Minibinder design against a CBS domain-containing protein

The chemical problem at this site was a mixed surface of strand, helix and loop, where charged and polar side chains lay among nonpolar ones. A binder had to cover the nonpolar parts while making up for any water it stripped from the polar ones. The target was a CBS domain-containing protein from Thermodesulfobacteriota, possibly a single domain of it. All structures and outcomes here were model predictions, untested by experiment.

Target sequence: MADSLKVRQAIKRKFPVIDIDDSLQSAIRLMAEANVSVLAVKVGEEMIGVVTVADIMHGLANDYDLDNTRISTFMTKCDFHTASSTKHSCIQLDEDQDVISAIKVMYEAGVNHLLVTGERNEPRGIVSSLELIKLVASGKREELAS

Starting binder, 66 residues: MRRPRIIVNFSADAVNGRREARRRARELFRRLRRVLPDHRIEPRIEYANPDGDGVESARIYFYLDD

Modelled complex:
């Protein structure tokens, strides 16, 4: 393995996706079943944003009706074309970016996940802060072994 | 051609016109330059007006050179 770890090494290639019209309860179930802290949100074939564990925690803490509240209420929007109540920036990062730079971007932007893109901005997956830290831990062992 | 390394979307709820979008882009550019000093960073802004009443979204592309 190289000295410079890349974000592509931390992504789950088959990332879980949820429809914008699905409920918070559906999002919770999918997060638990897939053991993930973030879901990609789609409209038709297009990925337009993400919904996170933090969004779910917000909904729970404010006593939202999980079956009747749509994820669009809390999701982070990643396109220009829909009005949304969310206040968060969507950040997309190229899969070939090094992991330390990705962590610095996450820190400066105040986010715990990144949407990862490849050529022509095609979605490749989503990485969380935890997945990046796991990769750093394994990279540190390789650095010491070199 | 070169592809952007970082794309940041500011939704219509977060920006209120092109002037605001430029201000947010400049601030983010400054922060990124501070933490990524080994990169040349080249920003580009794209605007959208999703409501048609002067409310705008912005997408900022950052191109990074090693």
């Amino acid at each position: 393995m190289a000295d410079s770890l890349k974000v592509r090494q931390a992504i789950k290639r088959k990332f879980p996706v949820i429809d914008i019209d699905d409920s918070l309860q559906s999002a919770i179930r999918l997060m638990a079943e897939a053991n993930v802290s973030v879901l990609a949100v789609k409209v038709g074939e297009e990925m337009i944003g993400v919904v996170t564990v933090a969004d779910i925690m917000h909904g729970l803490a404010n006593d939202y009706d999980l079956d009747n509240t749509r994820i669009s209420t809390f999701m982070t929007k990643c396109d220009f074309h829909t009005a949304s109540s969310t206040k968060h920036s969507c950040i997309q990062l190229d899969e070939d970016q090094d992991v330390i730079s990705a962590i610095k971007v996450m820190y400066e932007a105040g986010v715990n996940h990144l949407l990862v893109t490849g050529e022509r901005n095609e979605p490749r997956g989503i990485v969380s802060s935890l997945e990046l830290i796991k990769l750093v831990a394994s990279g540190k062992r390789e650095e010491l072994a070199s | 051609m070169r592809r952007p390394r970082i794309i940041v979307n500011f939704s219509a709820d977060a920006v209120n016109g092109r002037r605001e979008a430029r201000r947010r882009a400049r601030e983010l550019f400054r922060r990124l330059r501070r933490v990524l000093p080994d990169h040349r960073i080249e920003p580009r802004i794209e605007y959208a007006n999703p409501d048609g009443d002067g409310v705008e979204s912005a997408r900022i592309y950052f191109y990074l050179d090693d």

All mutations were in the binder, and each candidate was built on and compared with the best design so far. Initially that was the starting design, which could not be placed reliably on the target, so its contacts were unknown.

The first candidate was Val35Tyr, in the binder's helix. It was predicted to be a poorer binder and was dropped. Placement remained uncertain, so no contact explained the cost of the larger aromatic ring.

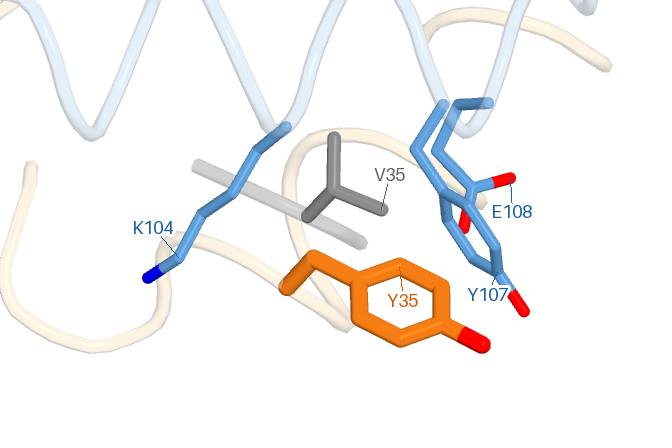
Val35Tyr with target Lys104, Tyr107 and Glu108, showing the old side chain in gray, the new one in orange and target residues in blue. Throughout, dashed lines are the polar contacts of just the one model drawn; the text follows the consensus of the predictions, so the two can differ.

Arg31Ile + Arg59Ile replaced positive charges in the helix and third strand with branched hydrocarbon. The modelled interface became weaker, again without a dependable pose. Losing charge may have mattered, but neither mutation could be blamed alone.

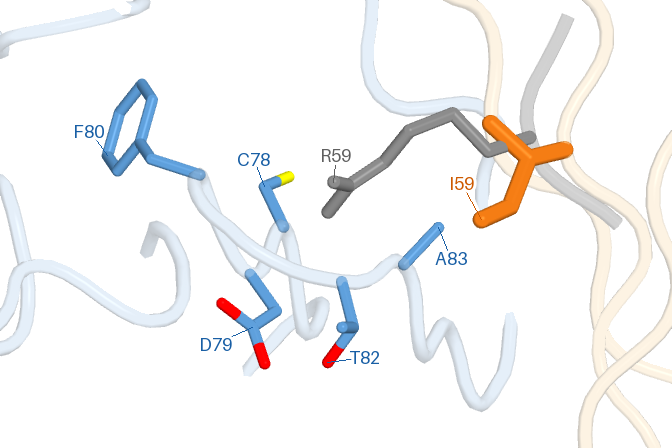
Arg59Ile with target Cys78, Asp79 and Phe80.

Ile6Ala + Asn9Lys + Leu36Ile + Leu64Asn altered the first strand, a loop and the third strand. Predicted binding went down, and the pose stayed unresolved. Giving up large nonpolar side chains at 6 and 64 might have loosened the binder's fold.

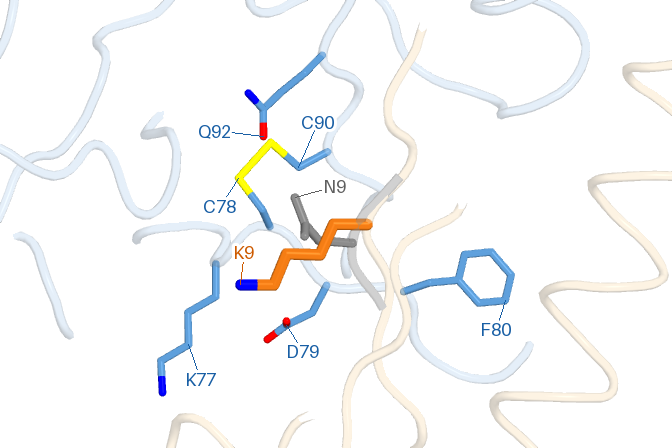
Asn9Lys with target Cys78, Phe80, Cys90 and Gln92.

Arg3Ser + Ala48Lys removed a positive charge from an early loop and added one to the second strand. Computed recognition of the target was about equal to that of the starting design, which was retained. No reliable contacts emerged.

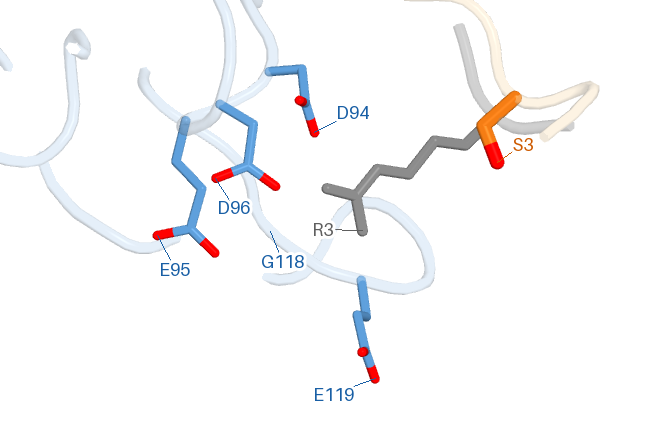
Arg3Ser with target Asp94, Asp96 and Glu119.

Arg59Glu reversed a charge on the third strand. This candidate was expected to keep roughly the same affinity and was set aside. With neither design convincingly placed, the tie said little about which charge suited the position.

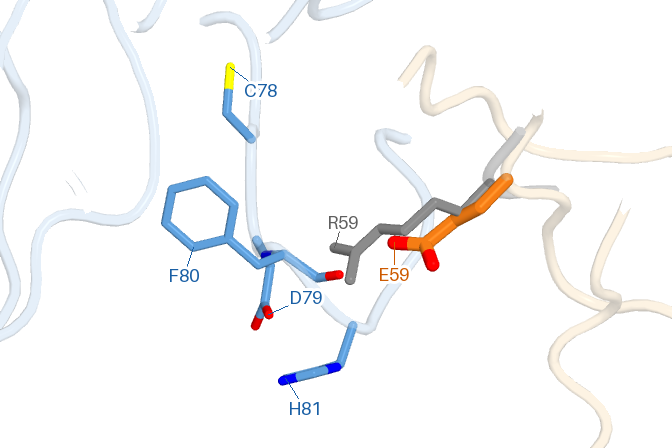
Arg59Glu with target Cys78, Asp79 and Phe80.

Val8Thr + Leu36Ile put a hydroxyl on the first strand and shifted the branch point of a loop side chain. The modelled grip was looser, with no trustworthy pose to show why. Both candidates containing Leu36Ile had fared worse, but it was never tested alone.

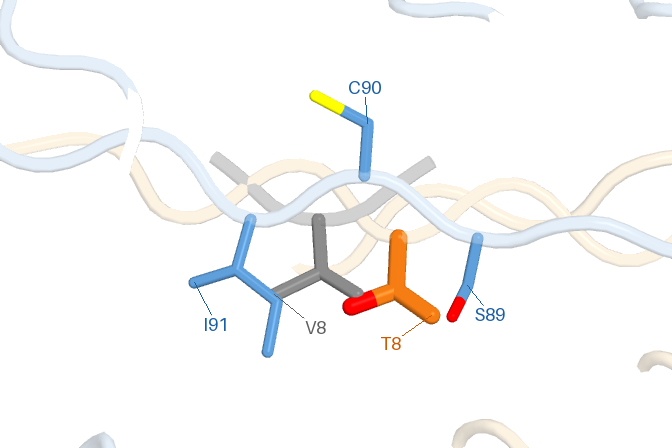
Val8Thr with target Ser89, Cys90 and Ile91.

Ala48Gly removed a methyl group from the second strand, where no contact had been established. The candidate was likely on par with the starting design as a binder, by prediction, and was not kept. Gly48 only grazed target Phe80, apparently too lightly to matter.

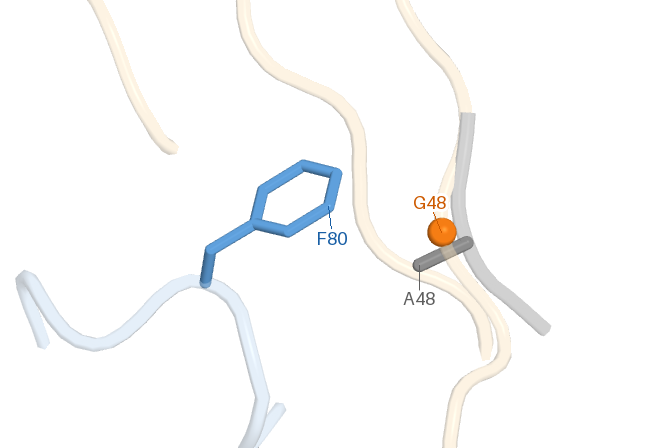
Ala48Gly with target Phe80.

His39Tyr changed a loop residue after the helix, also with no known partner. The interface was predicted to become stronger, and this became the best design so far. The binder now had a defined pose, in which Tyr39 hydrogen-bonded to target Gln97. The longer reach of the phenolic hydroxyl probably helped anchor the loop against this polar patch.

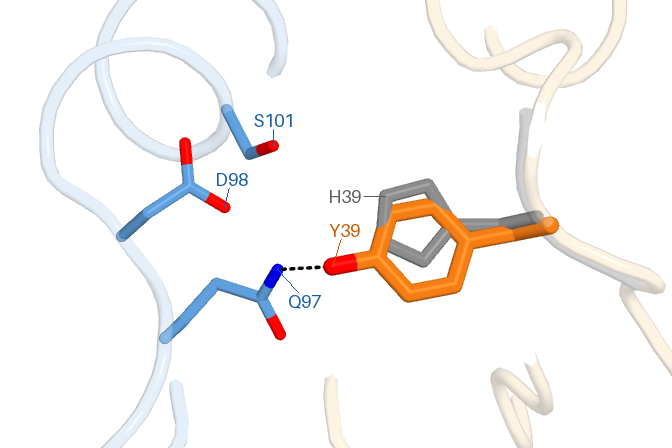
His39Tyr with target Gln97, Asp98 and Ser101.

Val35Ile enlarged a residue that lay against target Lys104 and Glu108 and had a backbone hydrogen bond to Lys104. Predicted binding was flat, so valine stayed. Ile35 also reached target Val105, but the hydrogen bond disappeared, as did packing of binder Ile6 and Leu32 on Val105 and binder Ile7 on target Gln92. The extra carbon seemed to redistribute contact without a net gain.

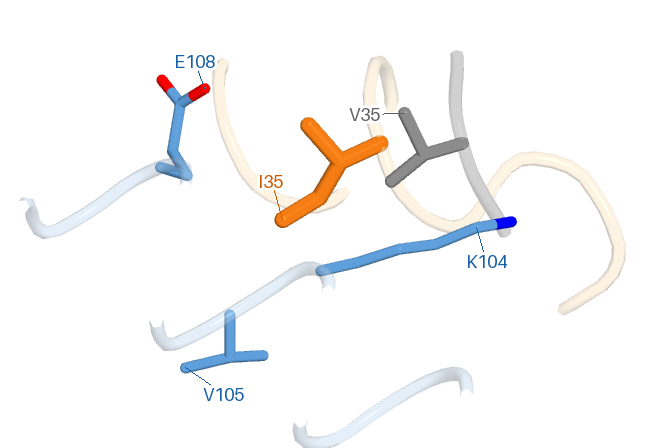
Val35Ile with target Lys104, Val105 and Glu108.

Ile6His + Ser11Ala + Val35Pro + Tyr39Glu changed residues across the interface. On the target, Ile6 had touched Leu93 and Val105, Ser11 had touched Ser84, Val35 had met Lys104 and Glu108, and Tyr39 had bonded to Gln97. Computed recognition was far poorer, and the candidate was discarded. No reliable pose survived. Polar histidine on a nonpolar patch, proline in a helix and glutamate near target Asp98 were all plausible causes.

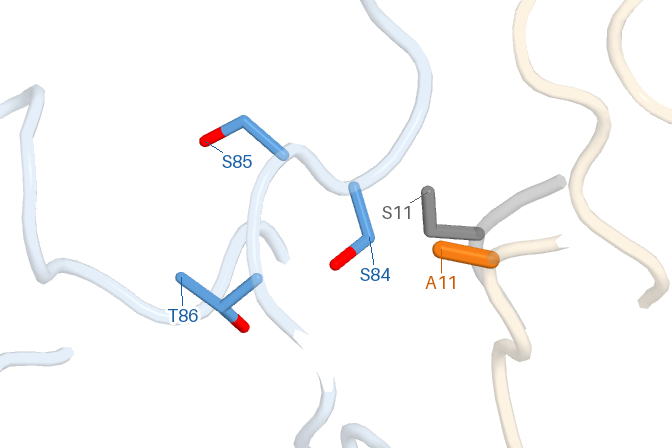
Ser11Ala with target Ser84, Ser85 and Thr86, the variant laid onto the earlier design's pose.

Ser11Pro stiffened a loop residue that rested on target Ser84. The candidate was predicted to hold about the same affinity and was not adopted. Pro11 merely brushed target Ser84, Thr86 and His88, while binder Ile6 lost contact with target Leu93. The serine hydroxyl appeared dispensable.

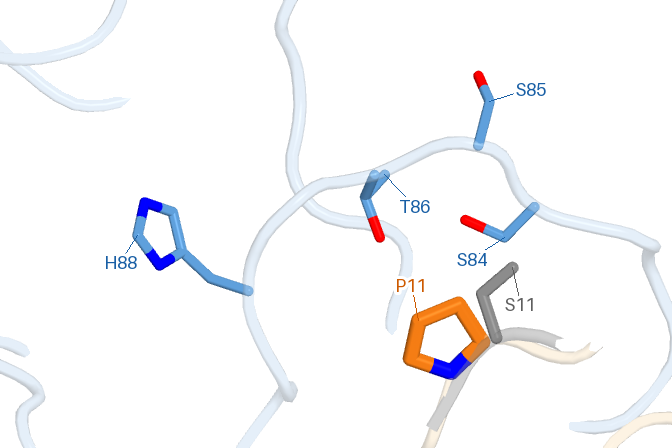
Ser11Pro with target Ser84, Thr86 and His88.

Ile7Phe + Leu28Asp replaced a strand residue that packed on target Gln92 and paired with its backbone, and a helix residue that touched target Ala109. The modelled grip was far looser, and the pair was rejected. The binder could no longer be placed with confidence. Burying a carboxylate at 28 could have been costly, as could crowding the strand with a ring at 7.

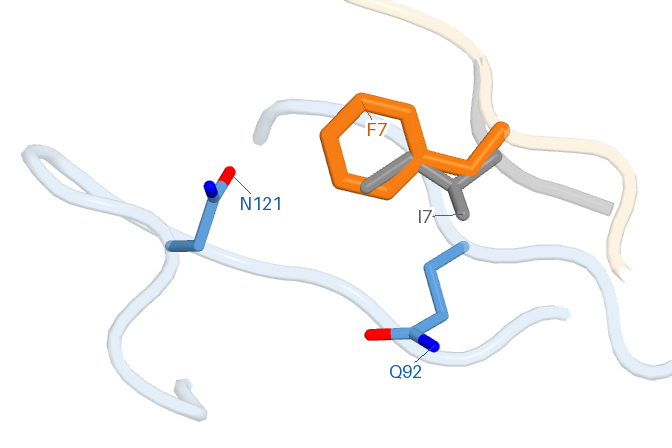
Ile7Phe with target Gln92 and Asn121.

Asn9Thr changed a first-strand residue whose backbone hydrogen-bonded to that of target Cys90. It was predicted to be a better binder and was carried forward. Thr9 preserved that bond and added packing against target Cys78. Threonine's beta-branched side chain favors strands, so it may have steadied the pairing while offering a small nonpolar surface.

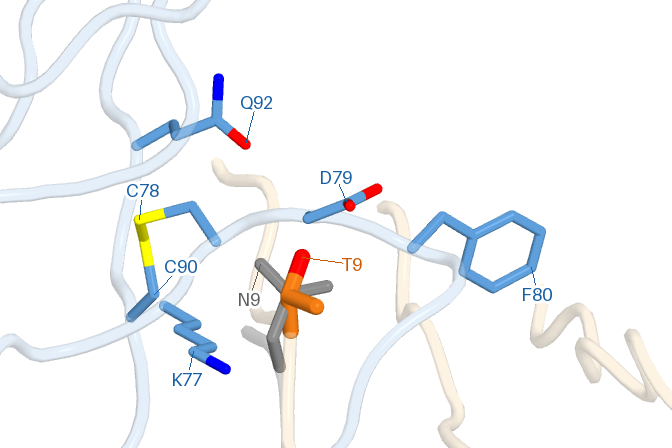
Asn9Thr with target Cys78, Phe80 and Cys90.

Ser11Pro + Leu32Tyr + Val35Ile + Ala48Gly came next. On the target, Ser11 had skimmed Ser84 and Thr86, Leu32 had packed on Val105, Val35 had met Lys104 and Glu108, and Ala48 had rested on Phe80. The computed interface became stronger, and all four mutations were kept. Tyr32 and Ile35 retained their predecessors' contacts, Pro11 also brushed target His88 and Ser89, and Gly48 only grazed Phe80. Binder Ile6 and Ile7 lost their packing on target Val105 and Gln92, respectively. These contacts did not explain the gain. Only Leu32Tyr was new, but the others had been neutral on earlier designs, not this one, so it could not take sole credit.

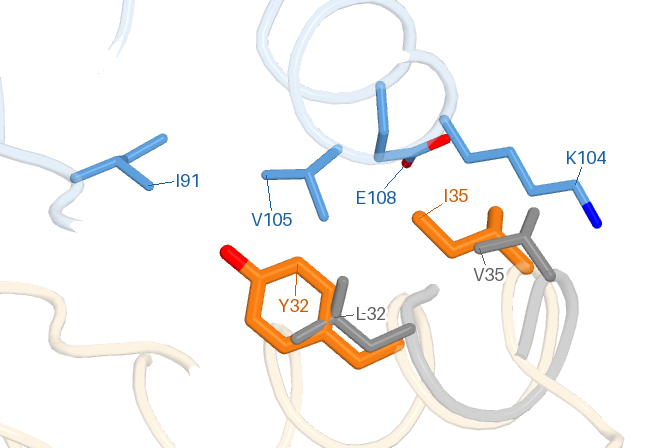
Val35Ile and Leu32Tyr with target Ile91, Lys104, Val105 and Glu108.

Ala14Gly trimmed a loop residue with no persistent target contact. Predicted binding was level, and alanine was retained. Gly14 also stayed clear of the target. Binder Arg24 gained a hydrogen bond to target Ser89 while binder Glu46 left target Phe80, changes that may have offset each other.

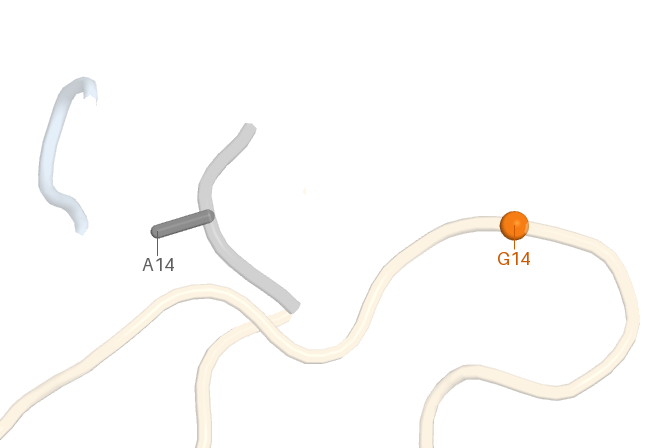
Ala14Gly, with the old binder laid onto the new pose and no target residue close enough to draw.

Pro50Ala + Glu56Asp changed a loop proline that packed on target Phe80 and His81, and a third-strand glutamate with no lasting contact. Modelled recognition improved, and both were kept. Neither new residue held a steady contact. Binder Thr9 gained packing on Phe80, while binder Val8 left target Ile91 and Ile35 lost its backbone bond to target Lys104. A more flexible loop may have let the binder settle differently, though the mutations were never separated.

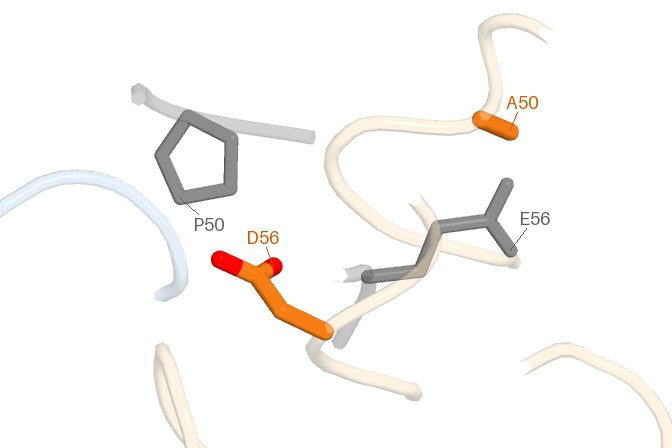
Pro50Ala and Glu56Asp, with the old binder laid onto the new pose and no target residue close enough to draw.

That candidate was the best overall, with a confidently modelled interface and far better predicted binding than the start. It carried Asn9Thr + Ser11Pro + Leu32Tyr + Val35Ile + His39Tyr + Ala48Gly + Pro50Ala + Glu56Asp.

Final binder: MRRPRIIVTFPADAVNGRREARRRARELFRRYRRILPDYRIEPRIEYGNADGDGVDSARIYFYLDD

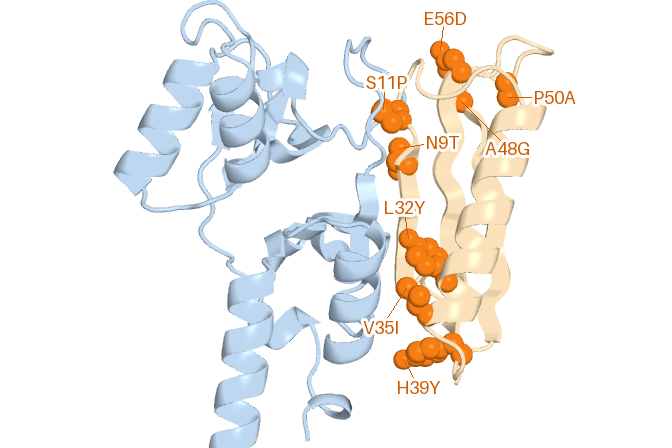
The whole final complex, with the target in pale blue, the binder in pale orange and side chains that differ from the start as orange spheres.

The predictions favored a binder whose first strand paired with the target's, joining the backbones of Arg5, Ile7 and Thr9 to target Asp94, Gln92 and Cys90, respectively. The clearest side-chain preferences, each isolated by a single mutation, were threonine at 9, beside target Cys78 and Phe80, and tyrosine at 39, which finally hydrogen-bonded to target Gln97 and Asp98.

The final model also suggested positive charge opposite the target's acids: binder Arg3 with Asp94 and Asp96, Arg5 with Asp94, and Arg31 and Arg34 with Glu108. Nonpolar surface at binder positions 32, 35 and 36 covered target Ser101, Lys104 and Val105, with valine or isoleucine acceptable at 35. Binder Glu46, Ser57 and Arg59 gathered around target Phe80.

The predictions disfavored tyrosine at 35, although that was tested before a pose was established. Less certainly, since these mutations came in groups, they argued against proline in the helix, acids at 28 or 39, a polar residue at 6 and a bulky ring at 7.